# Tuning an antibody against a YkuS family protein

The target was a YkuS family protein from Eubacteriales. Its site centred on a helical stretch that offered a proline beside several charged side chains, with loops at either end.

Target sequence: MHKIAVQKGLTPVQEYLTERGYEVETIDFDAFTKAQTEEYDAIVITGMNTNFLGLETTATNVPVIDATGMTPEEIYEQIERSFI

Starting antibody Fv: VH: EVQLLESGGGLVQPGGSLRLSCAASGFTFDDYAMSWVRQAPGKGLEWVSSISGGRGRTYYADSVKGRFTISRDNSKNTLYLQMNSLRAEDTAVYYCARLVLPHPGSSDNTAVWGQGTTVTVSS VL: QAVLTQPASLSASPGASASLTCTLRSGIDVGDKIIYWYQQKPGSPPQYLLRYYDDSYKQQGSGVPSRFSGSKDASANAGILLISGLQSEDEADYYCMILHELLYVFGGGTKLTVL

Computed backbone of the complex, before any changes:
């Protein structure tokens, strides 16, 4: 079972991933901490938040996917590839 | 064209069991979440249960949790609802539905409901 | 408190517009939800009308006339189904739906009468 964190405001992505069988939680990255990343198998964010997580998540084992300019299907495919 | 056809409804006593089936055609069944939605006589729509595509995660309304089991057989393009411990309040028309759509640019962008199958729970 | 609240009935004249509301419970922000709309005529299954998240993510159902549109009223915390140029065949029950906490939730429905 895979649990995915999705940034608040990316509801189309959240619903698409839920439809495909992922357990999805919407998170508010203003309050999100590096320690919380360990609760998830992947994290989906926009480019506005990538600097924060990119700098702090280089030492984490959790894939971080930048959703900027991507469709829900493309994001799903990228998540699937990260688990192979 | 996308089609959903329910079967297995009928009259059953309280405490009894029924299994509903929904035959799907016209789309890649494995890829989509599927749902059961019911409507009691003269009442509104009530979501009952869903099963995702992929690994088949299941979700249930509180009113049916522990009594109903949703399942799918992707080799037969068929959705199932096993209903146990039936109660009078389970009396309804049961619809098979694909409620959630892919993104607007997808070629498979139509939500679909079946015609429904009637379940009557009465002594 | 119900997750989604719809008025039980609404009446409007042919040729006029009807604005059907779907109000989300306090604590659920309409800005975070895709609002799905369904129409049901007597003796028939529901049919999908449209979904609306924002102007960049919305979809009209196949064959649904453009006089049906979706929007949101943030101040009222509500999804809106607008039906312009009302016709007699628009007389039906209308349901909103959202995905909330991994569960689909329907509103109670609005019976639209065209007089």
């Amino acid at each position: 079972m895979h649990k995915i964190a999705v940034q608040k405001g990316l509801t189309p992505v959240q619903e698409y991933l839920t439809e495909r069988g992922y357990e999805v939680e919407t998170i508010d990255f203003d309050a999100f901490t590096k320690a919380q990343t360990e609760e998830y198998d992947a994290i989906v964010i926009t480019g506005m938040n990538t600097n924060f997580l990119g700098l702090e998540t280089t030492a984490t084992n959790v894939p971080v996917i930048d959703a900027t300019g991507m469709t829900p299907e493309e994001i799903y495919e990228q998540i699937e590839r990260s688990f192979i | 064209e996308v089609q959903l056809l329910e079967s297995g409804g009928g009259l059953v006593q309280p405490g009894g069991s029924l299994r509903l089936s929904c035959a799907a055609s016209g789309f890649t069944f494995d890829d989509y979440a599927m749902s059961w939605v019911r409507q009691a006589p003269g009442k509104g729509l009530e979501w009952v249960s869903s099963i995702s595509g992929g690994r088949g995660r299941t979700y249930y309304a509180d009113s049916v949790k522990g009594r109903f089991t949703i399942s799918r057989d992707n080799s037969k393009n068929t959705l199932y609802l096993q209903m146990n411990s039936l109660r009078a309040e389970d009396t309804a028309v049961y619809y098979c539905a694909r409620l959630v759509l892919p993104h607007p640019g997808s070629s498979d962008n139509t939500a679909v409901w079946g015609q429904g199958t009637t379940v009557t729970v009465s002594s | 408190q119900a997750v989604l609240t719809q008025p039980a009935s609404l009446s409007a004249s042919p040729g006029a517009s009807a604005s059907l509301t779907c109000t989300l419970r306090s604590g659920i922000d309409v800005g975070d939800k895709i609002i799905y709309w369904y129409q049901q005529k007597p003796g028939s299954p529901p049919q999908y009308l449209l979904r609306y998240y924002d102007d960049s993510y919305k979809q009209q159902g196949s064959g649904v006339p453009s006089r049906f549109s979706g929007s949101k009223d943030a101040s009222a915390n509500a999804g809106i189904l607008l039906i312009s140029g009302l016709q007699s065949e628009d007389e039906a029950d209308y349901y909103c739906m959202i995905l909330h906490e991994l569960l689909y939730v329907f509103g109670g429905g609005t019976k639209l009468t065209v007089l």

Every structure and outcome here came from computation, not from an assay. HC and LC mark the antibody's heavy and light chains, numbered sequentially rather than by an antibody scheme. Each mutant was compared with the parent sequence, meaning the best design up to that point.

In the starting model, the LC covered target G9, T11, P12 and E15, while the HC met target E19, R20 and their neighbours.

## Around target E15 and E19

The first mutant combined A to K at HC position 33 with V to Y at HC position 100. Both original residues rested against target E19. Predicted affinity fell far below that of the parent sequence, and no reliable pose emerged. The larger side chains may have crowded the glutamate, though neither could be blamed individually.

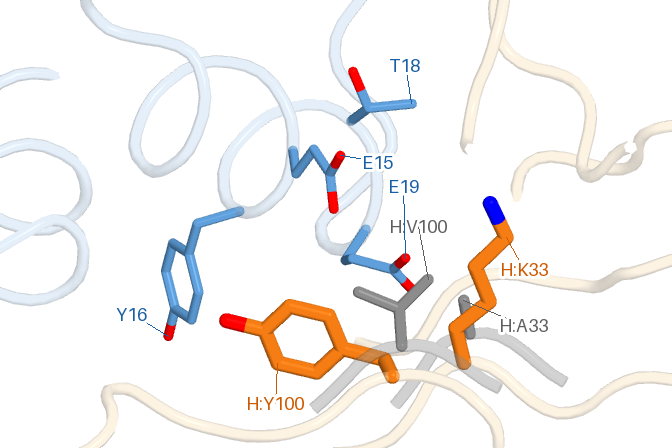
HC A33 to K and V100 to Y near target E15, Y16, T18 and E19, with old side chains gray, new ones orange and target residues blue. Here and below, any dashes link polar atoms that lie close in one sampled model; the discussion ignores those that don't recur across predictions.

Next came Y to N at HC position 32 and Y to F at LC position 36. HC Y32 grazed target E19, and LC Y36 hydrogen-bonded to target E15. The computed call was far worse. The antibody could not be placed with confidence. Phenylalanine lacks the hydroxyl needed for that hydrogen bond, a plausible cost, although the HC change may also have mattered.

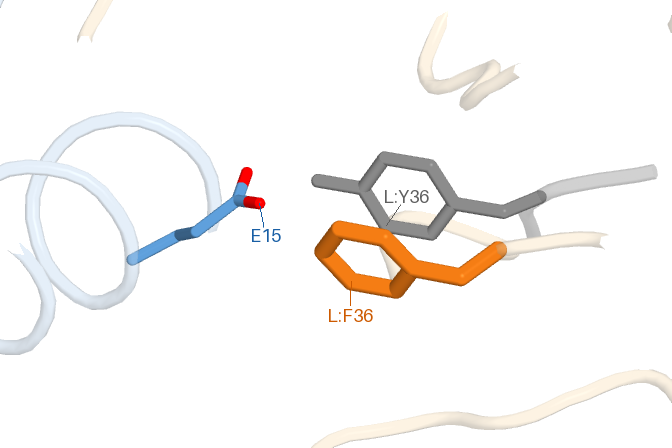
LC Y36 to F beside target E15.

A to E at HC position 33 changed only the alanine lying against target E19. This was predicted to be a strongly affinity-reducing change. No dependable pose was found, but both added bulk and repulsion between the glutamates were reasonable suspects.

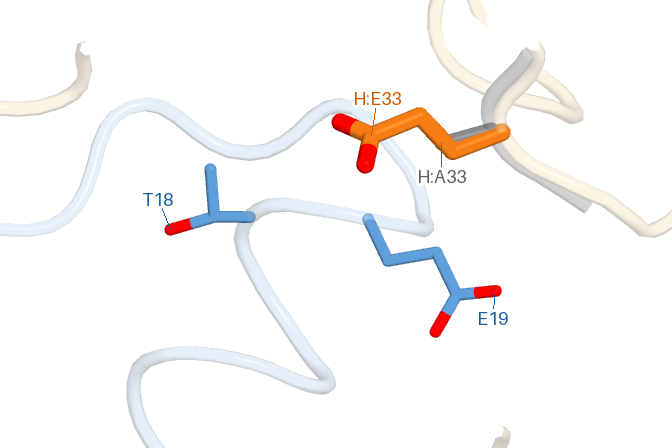
HC A33 to E, laid onto the parent's pose, near target T18 and E19.

A to G at HC position 33 removed the methyl group that touched target E19. Judged against the parent sequence, it left predicted binding about the same and was not kept. Glycine only brushed that glutamate, which gained a hydrogen bond from LC Y104. The methyl group appeared dispensable.

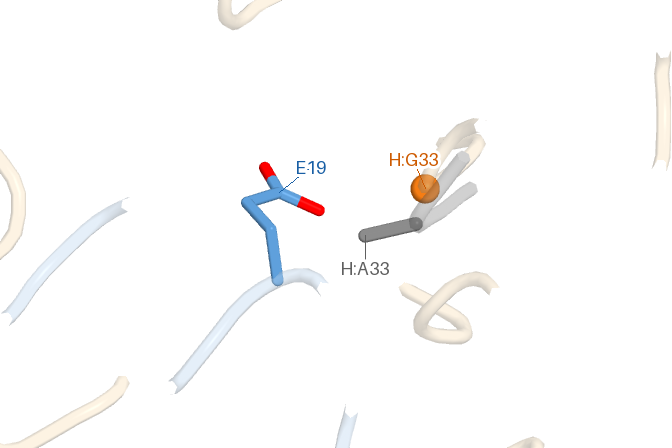
HC A33 to G beside target E19.

## The HC loops along the helical face

Another mutant paired L to N at HC position 101 with S to W at HC position 106. The old residues lightly touched target E19 and E73, respectively. Modelled affinity dropped sharply relative to the parent sequence. There was no trustworthy pose, and such faint original contacts did not explain the loss.

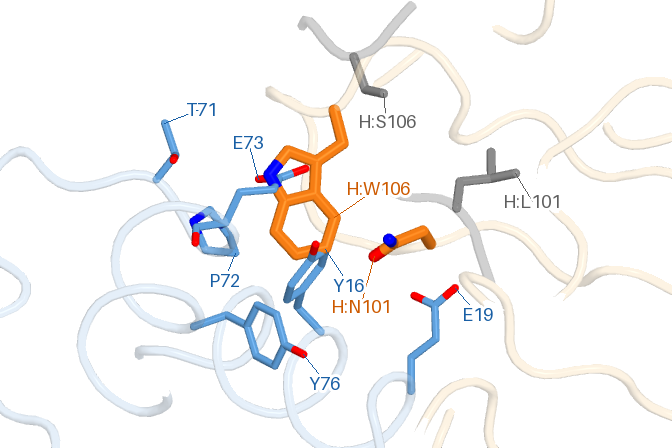
HC L101 to N and S106 to W, laid onto the parent's pose, near target Y16, E19, P72 and E73.

G to Y at HC position 53 came with V to R at HC position 100. The glycine shared a backbone-to-backbone hydrogen bond with target E19, against which the valine sat. The prediction came out worse, with no well-defined complex. A ring may have fitted poorly where the backbones approached so closely, but the arginine could also have been responsible.

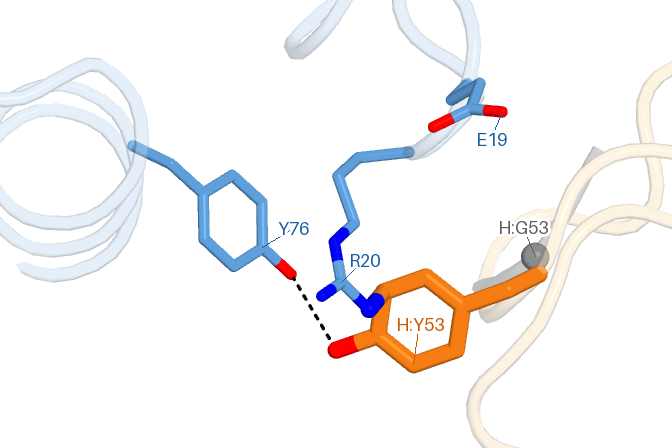
HC G53 to Y near target E19, R20 and Y76.

## CDR-L3 and its neighbours

Y to R at LC position 104 replaced a tyrosine with no consistent target contact. The change was predicted to enhance affinity, and this mutant became the parent sequence. The arginine had no steady partner in this model either, so contacts did not explain the gain. Its positive charge may have suited the acidic surface around target E15 and E19.

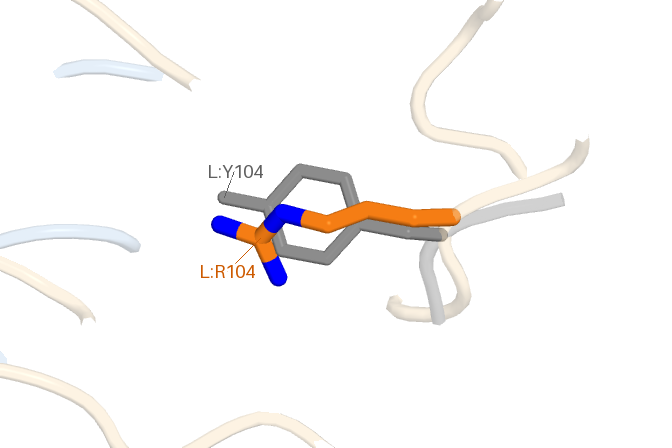
LC Y104 to R, with no target residue close enough to draw.

V to P at HC position 100 was combined with L to F at LC position 99. The valine leaned on target E19 and the leucine on target E15. Against the parent sequence, the pair diminished predicted binding. The phenylalanine reached both glutamates, while the proline scarcely met target E19. Lost packing or a constrained HC loop might have been the cost, though the changes were not separated.

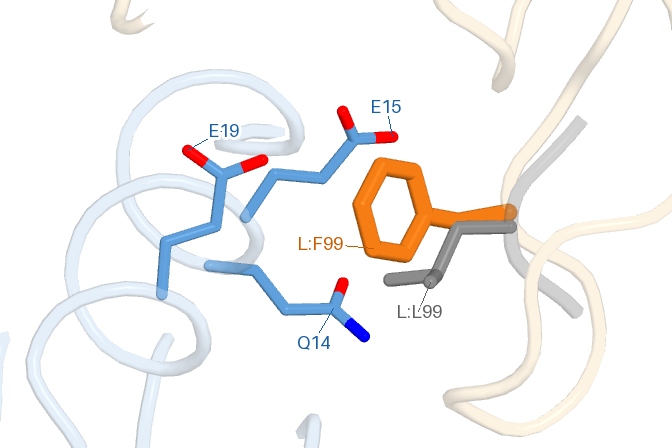
LC L99 to F near target Q14, E15 and E19.

The next mutant carried D to Y at HC position 30 and L to Q at LC position 102. The aspartate had no lasting target contact, and the leucine skimmed target T18. Predicted affinity rose, and both changes entered the parent sequence. The tyrosine found no steady partner, the glutamine lightly touched target T18, E23 and V24, and HC R57 lost its packing against target E23. A polar amide may have suited that edge, but these contacts did not settle which change helped.

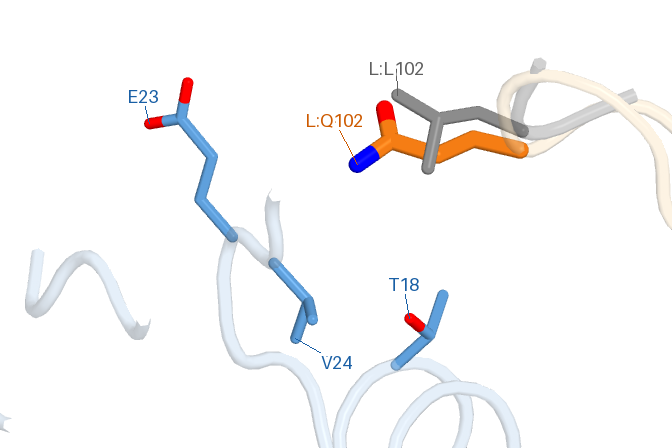
LC L102 to Q near target T18, E23 and V24.

## CDR-H3 and CDR-H2

V to R at HC position 100 was then tried alone, replacing the valine against target E19. The computed verdict was worse. Yet the arginine kept that packing and formed salt bridges with target E15 and E19. Accommodating a long, charged side chain and stripping away its water probably cost more than the bridges returned.

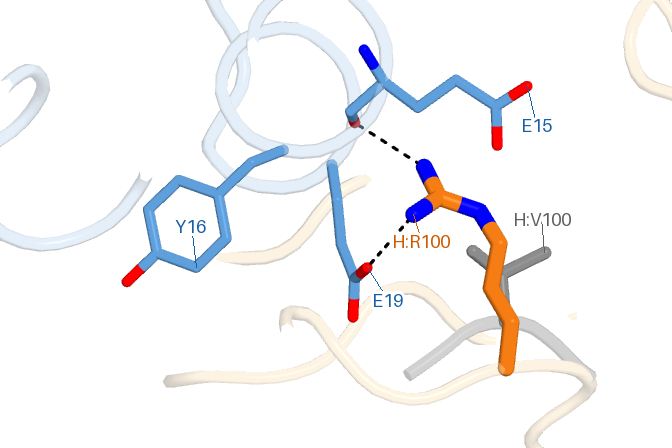
HC V100 to R near target E15, Y16 and E19.

A to G at HC position 33 returned alongside H to P at HC position 103. By then the alanine only grazed target E19, while the histidine lay against target T71 and P72. The pair was modelled as affinity-enhancing, and both changes were carried forward. Glycine kept the faint contact, and proline nestled against target Y16, P72 and E73. HC R57 gained a salt bridge to target E23 and lost its packing on target M1. Glycine's earlier neutrality pointed toward the proline, perhaps through ring packing and loop stiffening, although that test had used a different parent sequence.

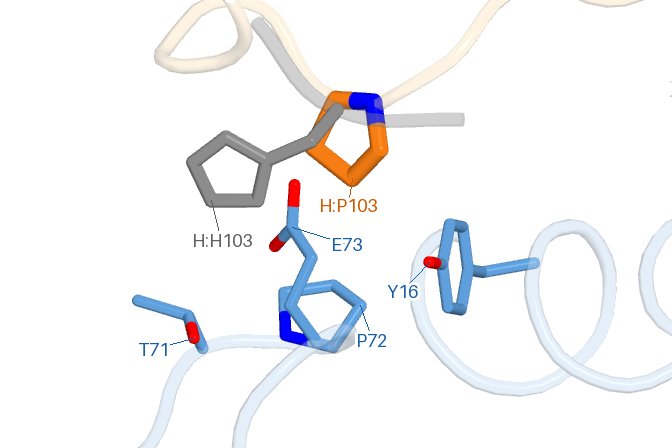
HC H103 to P near target Y16, T71, P72 and E73.

G to A at HC position 53 and P to G at HC position 103 followed. The original glycine bonded to the backbone of target E19, and the proline contacted target Y16, P72 and E73. Compared with the parent sequence, the mutant had weaker predicted binding. Alanine preserved the hydrogen bond and added packing against target R20, but the new glycine merely brushed target Y16, and HC R57 lost its salt bridge. Losing the proline's packing was a likely, though unisolated, cause.

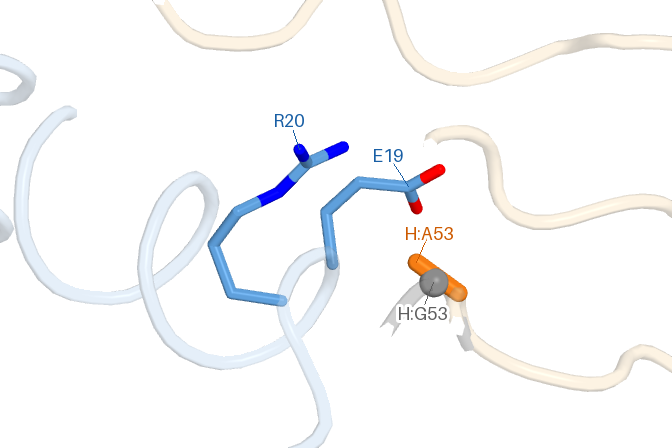
HC G53 to A beside target E19 and R20.

R to L at HC position 55 accompanied Y to K at HC position 59. The arginine had glancing contacts with target M1, H2, G21 and Y22, and the tyrosine with target T18 and Y22. Expected affinity decreased relative to the parent sequence. Leucine rested on target G21 and made a backbone hydrogen bond with target R20, while lysine had no stable contact. LC L99 gained packing against target T18, but HC P103 lost it against target P72. The local gains may have come with a poorer overall fit.

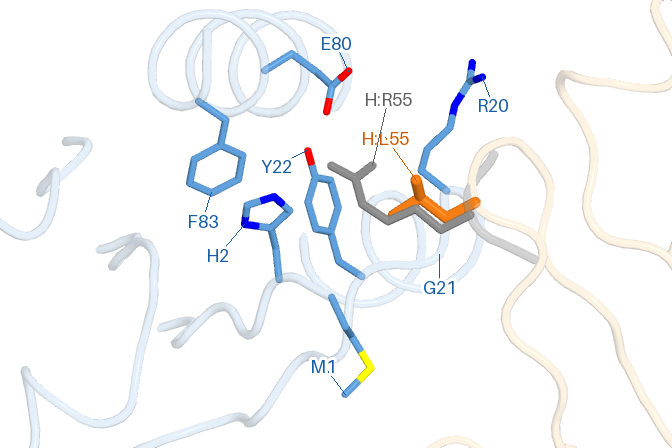
HC R55 to L near target M1, H2, R20, G21 and Y22.

## CDR-L2 and target P12

G to L at HC position 33 was paired with Y to Q at LC position 57. The glycine skimmed target E19, and the tyrosine lay against target P12. The predicted result was far worse, and no credible pose remained. Crowding near the glutamate and loss of ring packing on the proline were both plausible.

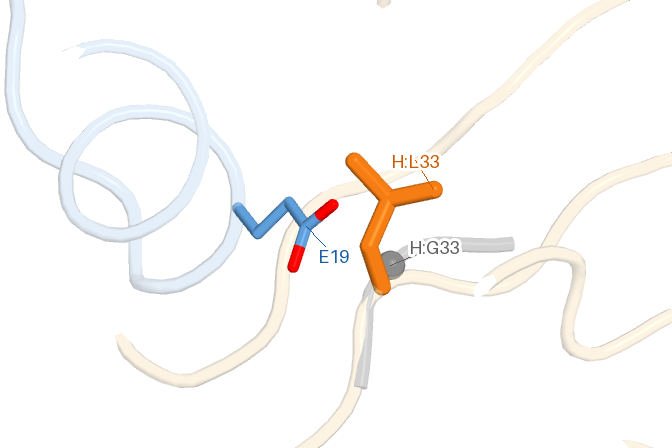
HC G33 to L beside target E19.

Y to F at LC position 53 came with R to Y at LC position 104. LC Y53 hydrogen-bonded to the backbone of target G9 and covered target T11 and P12. In this parent sequence, LC R104 formed a salt bridge with target E19. The combination was computed to reduce affinity greatly. Phenylalanine retained the packing, but the hydrogen bond and salt bridge disappeared, as did HC P103's packing against target E73. Either polar loss could have mattered.

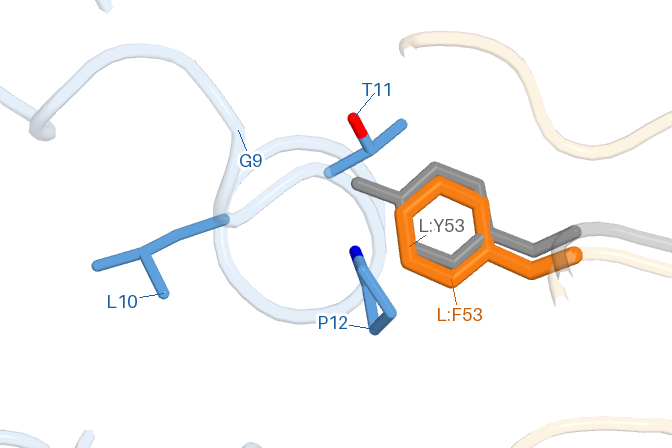
LC Y53 to F near target G9, L10, T11 and P12.

Y to L at LC position 57 replaced only the tyrosine resting on target P12. Judged against the parent sequence, it conferred much weaker predicted binding. Leucine still touched the proline, while HC P103 lost its packing against target E73. A flat aromatic face probably suited the proline better and may have helped orient the antibody.

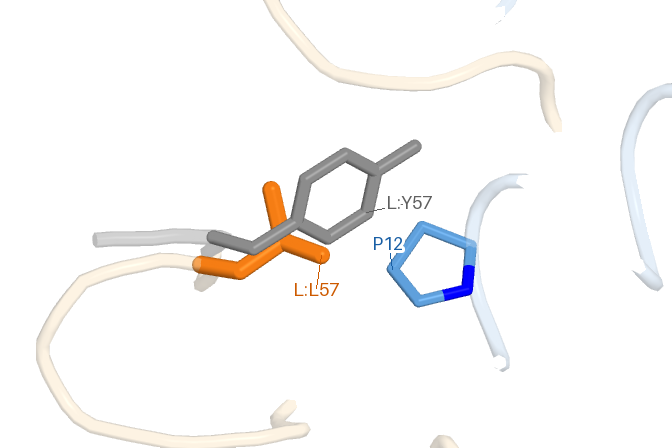
LC Y57 to L beside target P12.

## The whole interface

The best design carried D to Y at HC position 30, A to G at HC position 33, H to P at HC position 103, L to Q at LC position 102 and Y to R at LC position 104. It was predicted to bind far better than the starting antibody, with moderate confidence in the modelled interface.

Final sequence: VH: EVQLLESGGGLVQPGGSLRLSCAASGFTFYDYGMSWVRQAPGKGLEWVSSISGGRGRTYYADSVKGRFTISRDNSKNTLYLQMNSLRAEDTAVYYCARLVLPPPGSSDNTAVWGQGTTVTVSS VL: QAVLTQPASLSASPGASASLTCTLRSGIDVGDKIIYWYQQKPGSPPQYLLRYYDDSYKQQGSGVPSRFSGSKDASANAGILLISGLQSEDEADYYCMILHEQLRVFGGGTKLTVL

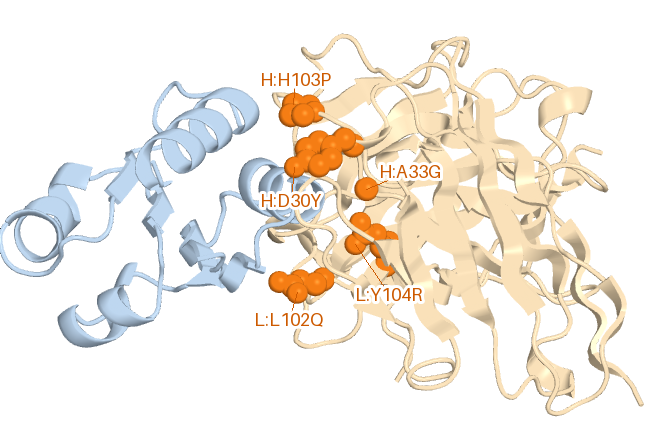
The final complex, with the target pale blue, the antibody pale orange and side chains that differ from the start as orange spheres.

On the LC, the predictions favored tyrosines at positions 53 and 57 around target P12, with the clearest evidence at 57. Target E15 was met by the hydroxyl of LC Y36 and the nonpolar side chains of LC I34 and L99. Arginine was preferred at LC position 104, where it ultimately paired with target E19, and LC Q102 ended up hydrogen-bonded to the backbone of target V24.

On the HC, the predictions favored compact residues around target E19: alanine or glycine at position 33, valine at 100 and, less certainly, glycine at 53. Proline at HC position 103 appeared to suit target Y16, P72 and E73. Salt bridges from HC D31, HC R57 and LC D32 to target R20, E23 and K8, respectively, also featured in the final model, though those positions were never varied.

The predictions argued against bulk at HC position 33, leucine in place of the ring at LC position 57 and, on evidence from paired changes only, removing hydrogen-bonding tyrosine hydroxyls. They also disfavored arginine at HC position 100, where compact nonpolar packing fared better than added salt bridges.